Swapping side chains on a nanobody against 4a-hydroxytetrahydrobiopterin dehydratase

A site made mostly of loops poses a chemical problem: its exposed backbone, acids and histidines are comfortable in water, and a binder must replace whatever water it pushes aside. This site, on the 4a-hydroxytetrahydrobiopterin dehydratase of Actinomycetes, mixed such groups with a few hydrophobic side chains. All structures and binding outcomes described here came from a model, and none was measured.

The target sequence: MADELTPLTDPEIDERLKDLPGWSRAGDEITRTFSIRYHGGVALIVHVADIERLIGHHADIDLRRGSVRFGITTHDVGHKLTEADFDLARRIDGVAAAHGAV

The starting nanobody: EVQLVESGGGLVQAGGSLRLSCAASGRTFSIYGMGWFRQAPGKERTFVARIVWESGITYYADSVKGRFTISRDNAKNTVYLQMNSLKPEDTAIYYCAARLEDGSSGGYDYWGQGTQVTVSS

Backbone model:
């Protein structure tokens, strides 16, 4: 469970990314951009935001015509990657699939 | 504006317990989450625990998981940190922090003044 906020090592991060095709590491965050029409992107963001409110962990979200980008890091531990970031990424993937985002 | 006041710190022998409290006042209806951080002498402030205000979901640093429990009392706008099986390594100033729904990107918006916890061997 992602209830532990401990910075992951580089090998641990690499291992988790193997199970998250479409996500990549950018420094101290993991990120993914989904293709989706604008109003579909709004709906996707609302659904993700509801999950984030429940679990108390948030992504930076950029909405553009044709895409939504998510960037995730854990600020509590100095902008490092933790299991909570990967848990949120998995949840975002599930929501995006339900909304037809690719 | 939110004000945070910690209490409950003190001197305790290794293996003992303490309960910290943090009372929030002011614009408390905007509080999204609260947490505890600690700073040992000569070290940076580090994360201890946080709780999501609405859902009650909790997060812990590895070094305290299983020994510390964060909890909240919504009626009193207060968060607690129950610290059990205390070790000399837990000696630090403990800070309460609050995150608001309308706050900055991912950080904590308000901080208390801190309460000293000293664990003797």
């Amino acid at each position: 469970m992602a209830d532990e906020l401990t910075p992951l090592t580089d090998p641990e991060i690499d291992e988790r990314l193997k199970d998250l095709p479409g996500w990549s590491r950018a420094g101290d965050e993991i990120t993914r951009t989904f293709s989706i029409r604008y109003h579909g992107g709004v709906a996707l963001i609302v659904h993700v935001a509801d999950i984030e409110r429940l679990i108390g962990h948030h992504a930076d979200i950029d909405l553009r015509r044709g895409s939504v980008r998510f960037g995730i890091t854990t600020h509590d531990v100095g902008h490092k990657l933790t299991e909570a970031d990967f848990d949120l990424a998995r949840r975002i993937d599930g929501v995006a699939a339900a909304h037809g985002a690719v | 504006e939110v004000q945070l006041v910690e209490s409950g710190g003190g001197l305790v022998q290794a293996g003992g317990s303490l309960r910290l409290s943090c009372a929030a006042s002011g614009r408390t209806f905007s509080i999204y989450g609260m947490g505890w951080f600690r700073q040992a002498p000569g070290k940076e402030r580090t994360f201890v625990a946080r709780i999501v205000w609405e859902s009650g979901i909790t997060y812990y640093a590895d070094s305290v998981k299983g020994r510390f429990t964060i909890s909240r009392d919504n009626a009193k706008n207060t968060v607690y940190l129950q610290m059990n099986s205390l070790k000399p390594e837990d000696t630090a100033i403990y800070y309460c922090a609050a995150r608001l729904e309308d706050g900055s990107s991912g950080g904590y918006d308000y901080w208390g003044q801190g309460t000293q916890v000293t664990v003797s061997s």

Residues are numbered sequentially along each chain, without an antibody numbering scheme. The nanobody initially faced the target's N-terminal segment, a helix end and loop spanning E52 to H58, and a loop holding D76. Each candidate was compared with the parent sequence, meaning the best design up to that point. All swaps were in the binder.

The first candidate carried Y32L and R99K, and predicted binding was essentially unchanged. In CDR1, Y32 had hydrogen-bonded to the backbone of target E52 and R53 and rested against target R53, G56 and H58. Leucine kept none of this, and lysine lost the faint contact of CDR3's R99 with target H58. The tyrosine therefore seemed less important than its contacts suggested.

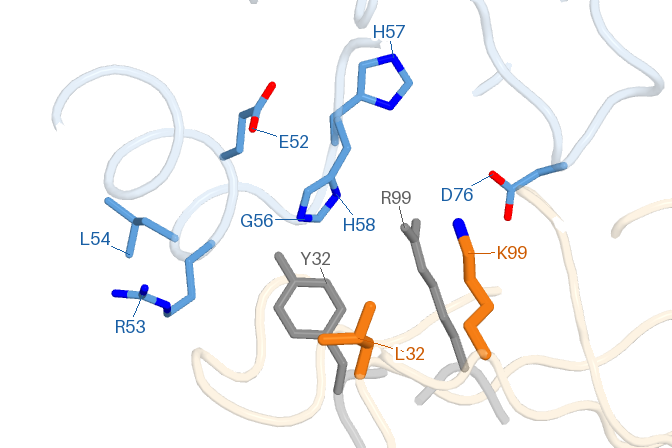
Y32L and R99K near target E52, R53 and H58, with old side chains gray, new ones orange and target residues blue. In every panel, a dashed line is a polar contact in that particular model; a bond that most other predictions lack is treated as absent in the text.

S55G with R99Y was predicted to be severely damaging, and the model could no longer place the nanobody reliably. S55 in CDR2 had touched target L54 and hydrogen-bonded to its backbone. Glycine lacks a hydroxyl and loosens loops, though the bulky tyrosine at 99 could also have been responsible.

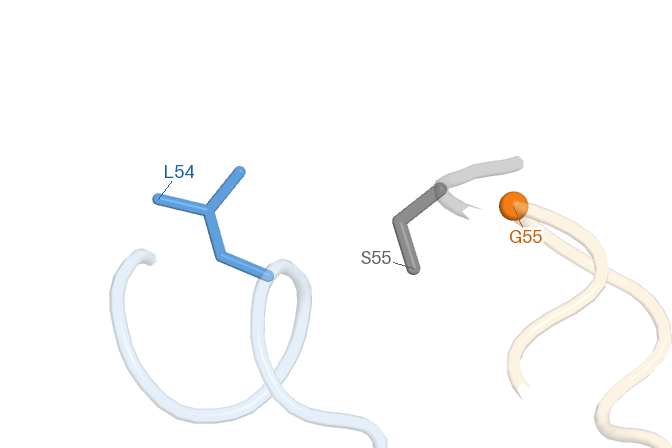
S55G beside target L54.

The calculation strongly disfavored Y32N, Y59H and R99T together, finding no dependable binding geometry. Y59 in CDR2 had bridged two parts of the target, lying against A2, D3, L5 and I55 and hydrogen-bonding to the I55 backbone. Histidine's shorter reach was a plausible cause, although the swaps were not separated.

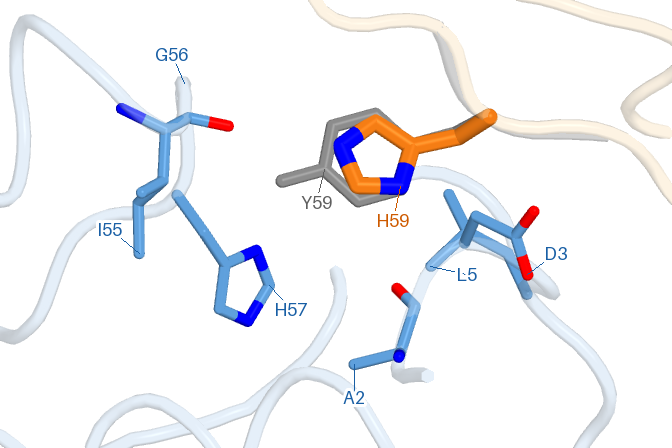
Y59H laid onto the parent's pose, near target D3, L5 and I55.

With Y32I and R50G, predicted binding was greatly reduced and the pose became uncertain. R50 in CDR2 had formed a salt bridge with target D76 and hydrogen bonds to target H57 and the G56 backbone. Since the Y32 contacts had been dispensable earlier, losing this central cation was the likelier explanation.

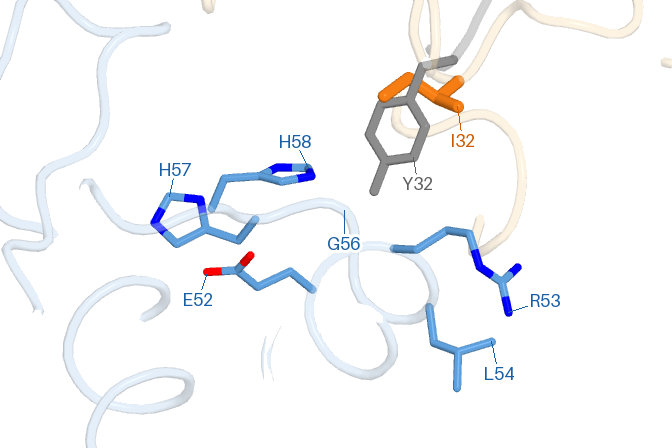
Y32I near target E52, R53 and H58.

I57V, T58S and G106L were predicted to be tolerated, without a gain, so the parent sequence stayed. Valine at CDR2 position 57 leaned on target I55 instead of L54, trading one hydrophobic partner for another. Positions 58 and 106 only grazed target D3 and H75, respectively, before and after.

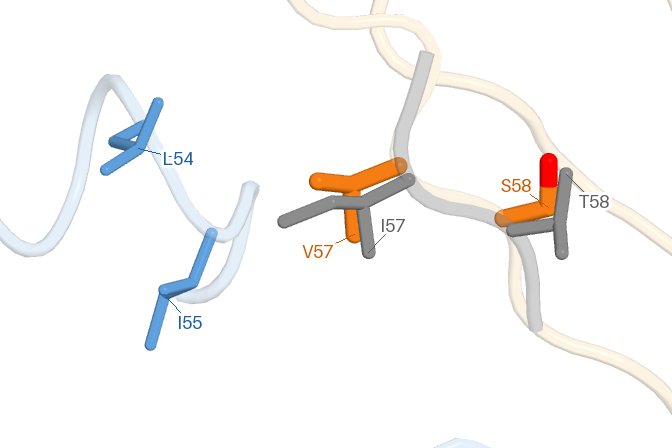
I57V and T58S near target L54 and I55.

Combining R50N, E54W and T58K sharply reduced predicted binding and left no credible complex. Binder E54 and T58 had only brushed the target. Asparagine at 50 is short and neutral, so it probably could not replace arginine at target D76.

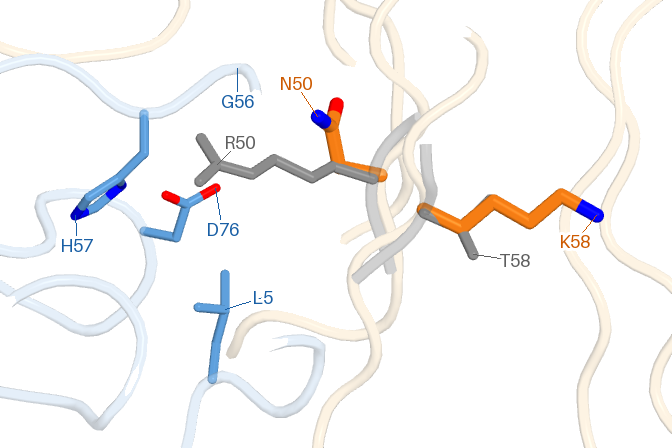
R50N and T58K laid onto the parent's pose, near target G56, H57 and D76.

G33L with R99E improved predicted binding. Leucine reached lightly toward target G56 from a CDR1 position that had made no steady contact. Glutamate gave up arginine's glancing contact with target H58 for a hydrogen bond to target H75, a natural pairing of carboxylate and imidazole. Binder Y32 also gained a hydrogen bond to target H58, and Y108 settled against target H75. Both swaps entered the parent sequence.

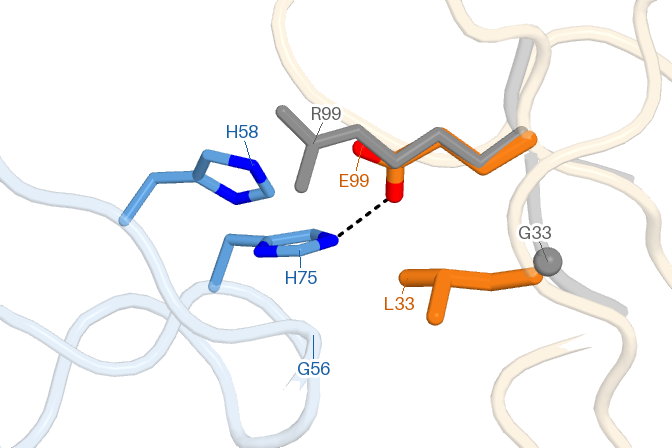
R99E and G33L near target G56, H58 and H75.

R50S, G106A and G107A were heavily disfavored by the calculation, which gave no trustworthy pose. The two CDR3 glycines had merely skimmed target H75. Alanines might have strained that loop, but the loss again coincided with removing the binder's salt bridge to target D76.

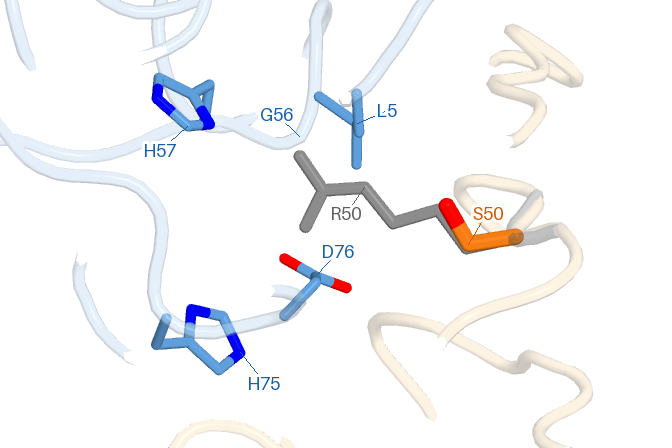
R50S laid onto the parent's pose, near target G56, H57 and D76.

The set R50K, V52A and G107I was predicted to be advantageous. Lysine kept the salt bridge to target D76 and the hydrogen bond to the target G56 backbone, losing the one to H57. Alanine, like valine, made only light contact, while I107 rested on target H75 as E99 lost its hydrogen bond there. Binder L33 now sat against target G56, perhaps because the slimmer residues at 50 and 52 allowed a closer fit. All three swaps were carried forward.

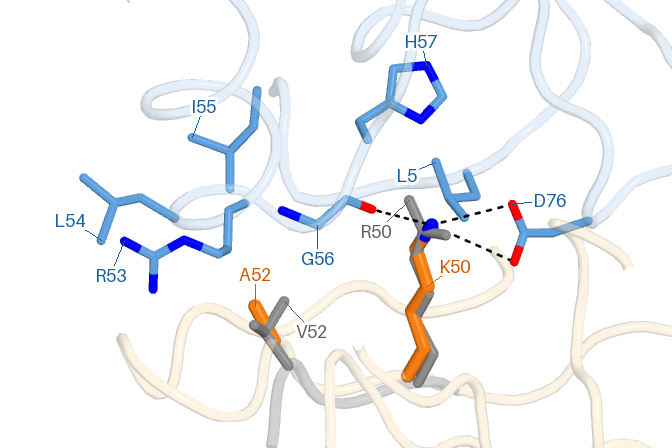
R50K and V52A near target I55, G56 and D76.

Predicted binding fell steeply with L33F, E101Y and I107L. F33 and L107 kept their predecessors' contacts with target G56 and H75, and Y101 lay against target R53, which glutamate had only grazed. Binder Y32 lost a hydrogen bond to the target H57 backbone. These contacts explained little, though crowding by phenylalanine or loss of an acid near arginine might have contributed.

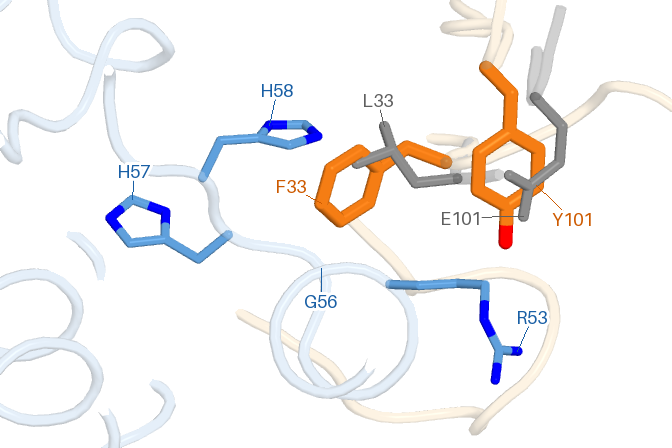
L33F and E101Y near target R53, G56 and H58.

Y32L, E99K and I107S were disfavored. L32 retained only contact with target R53, S107 left target H75, and binder Y108 no longer rested against target D76. Lysine at 99 stayed at the fringe of target H58, but its reversed charge may have suited this histidine-rich patch less well.

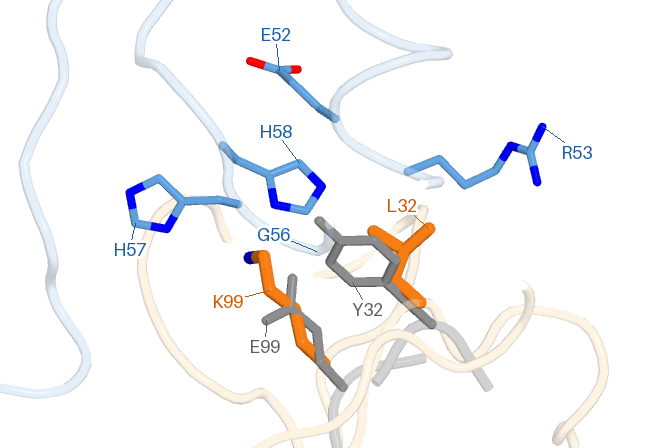
Y32L and E99K near target R53, H57 and H58.

Restoring three starting residues through K50R, A52V and E99R was predicted to be very damaging. R50 regained its hydrogen bond to target H57 and V52 remained in light contact, but R99 had no steady partner. Binder L33 lost its seat on target G56, and Y32 its bonds to target H57 and H58. Leucine at 33 evidently could not secure the earlier gains alone.

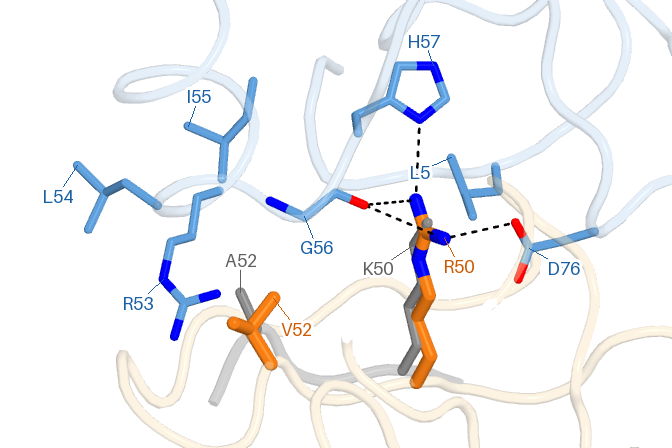
K50R and A52V near target G56, H57 and D76.

S55T with G106H reduced predicted binding. Threonine preserved serine's contacts with target L54, and position 106 stayed clear of the target. Binder Y32 lost its contact with target G56 and its bond to the H57 backbone, so any cause was probably indirect.

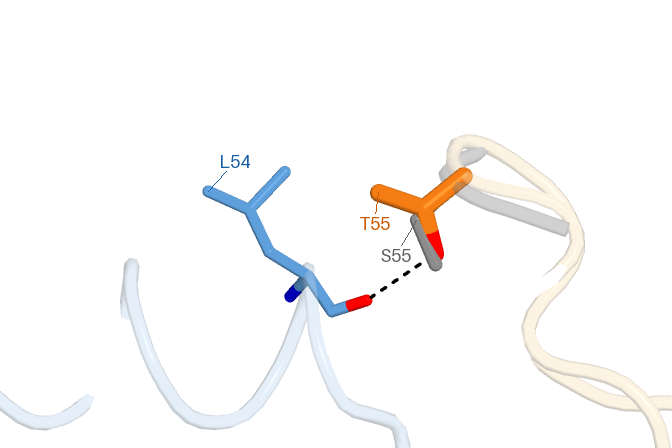
S55T beside target L54.

The calculation favored Y32L, I57Y and I107G. L32 gave up the tyrosine's hydrogen bonds and only brushed target R53 and H58. Y57 lay against target I55, as isoleucine had, but offered a broader surface. With glycine back at 107, E99 regained its hydrogen bond to target H75 and Y108 its contact there, suggesting that I107 had been in their way. This became the parent sequence, although no single swap could be credited.

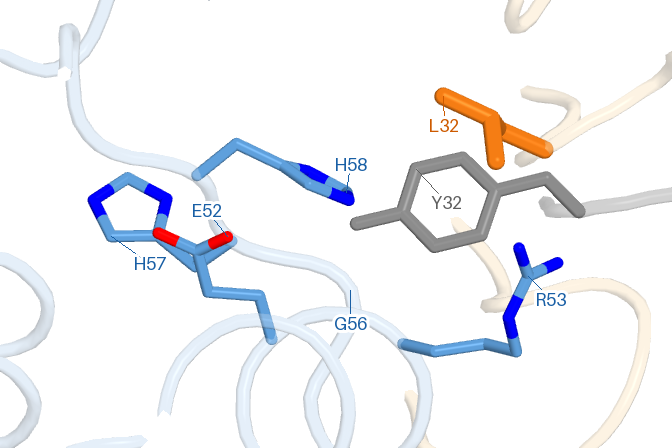
Y32L near target R53, H57 and H58.

L33M, Y57N and Y59N greatly reduced predicted binding, and no convincing arrangement emerged. L33 had covered target G56, while both tyrosines had covered target I55 and Y59 also the N-terminal segment. Two small amides probably left too much of that surface bare.

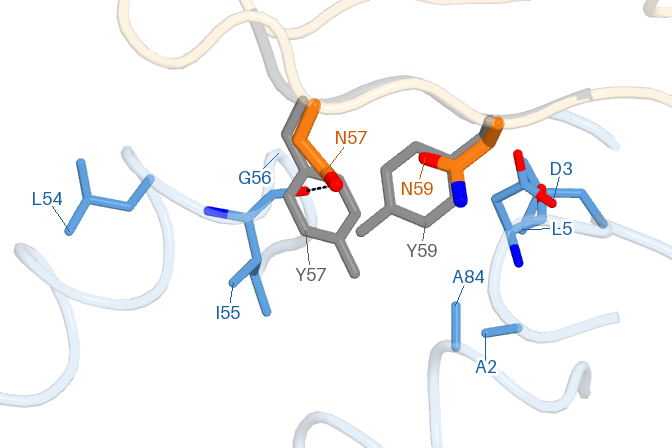
Y59N and Y57N near target D3, L5 and I55.

L33I, K50R and Y57N were predicted to be damaging, though a pose survived. I33 only skimmed target G56 and H58, and binder E101 lost a salt bridge with target R53. R50 added a hydrogen bond to target H57, and N57 one to the target I55 backbone, yet these did not compensate. Because Y57N kept a pose here, the preceding collapse probably involved Y59N or L33M.

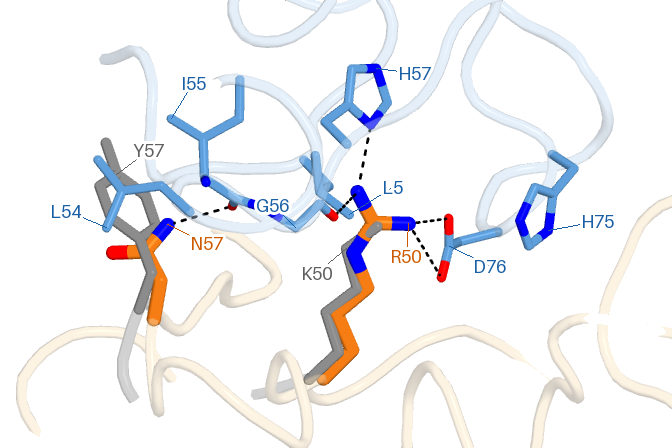
K50R and Y57N near target I55, H57 and D76.

With L32I, Y59K and Y108R, predicted binding was drastically reduced and the nanobody's placement became doubtful. L32 had been peripheral, but Y59 had joined target L5 and I55, and Y108 had touched target H75 and hydrogen-bonded to D76. Flexible cations presumably could not replace these rings, even near acidic residues.

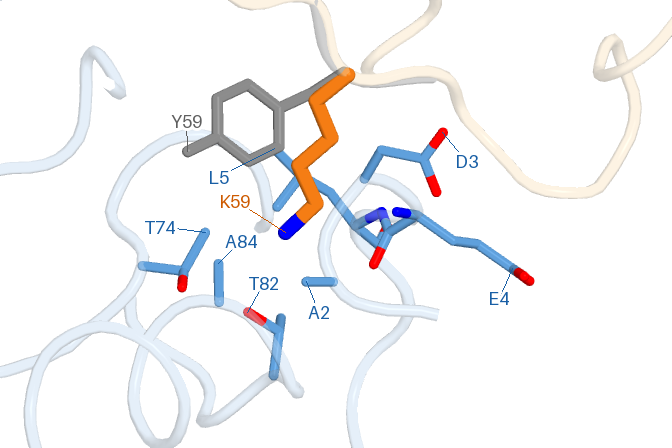
Y59K laid onto the parent's pose, near target D3, E4 and L5.

The best design overall carried Y32L, G33L, R50K, V52A, I57Y and R99E. Its predicted binding was far better than the start's, with a confidently modelled interface.

Its sequence: EVQLVESGGGLVQAGGSLRLSCAASGRTFSILLMGWFRQAPGKERTFVAKIAWESGYTYYADSVKGRFTISRDNAKNTVYLQMNSLKPEDTAIYYCAAELEDGSSGGYDYWGQGTQVTVSS

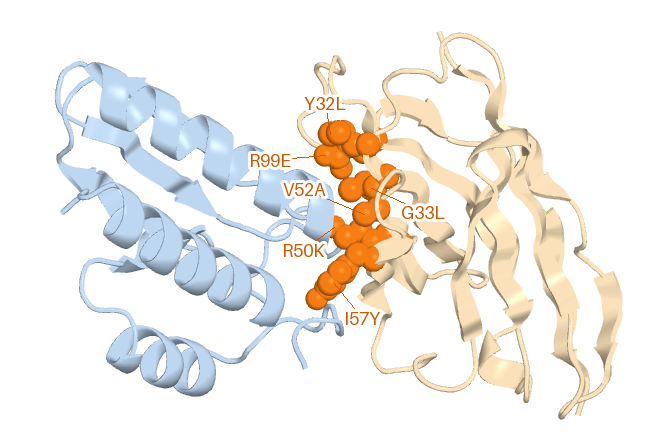
The final complex, with the target pale blue, the binder pale orange and side chains that differ from the start as orange spheres.

For this target, the predictions favored a long cation at binder position 50 to meet target D76, preferably lysine alongside A52, and tyrosine at 59 to span target L5 and I55. Around this core they favored L33 on target G56, S55 at target L54, Y57 on target I55, and E99 and Y108 at target H75, with room left by G107. Acids at binder 54 and 101 paired with target R53, while framework F47, Y60 and K65 held the target's N-terminal segment. Position 32 did not need tyrosine. Although swaps always came in groups, the predictions argued against short neutral residues at 50, replacing Y59, returning a cation to 99, and adding hydrogen bonds at the expense of close fit.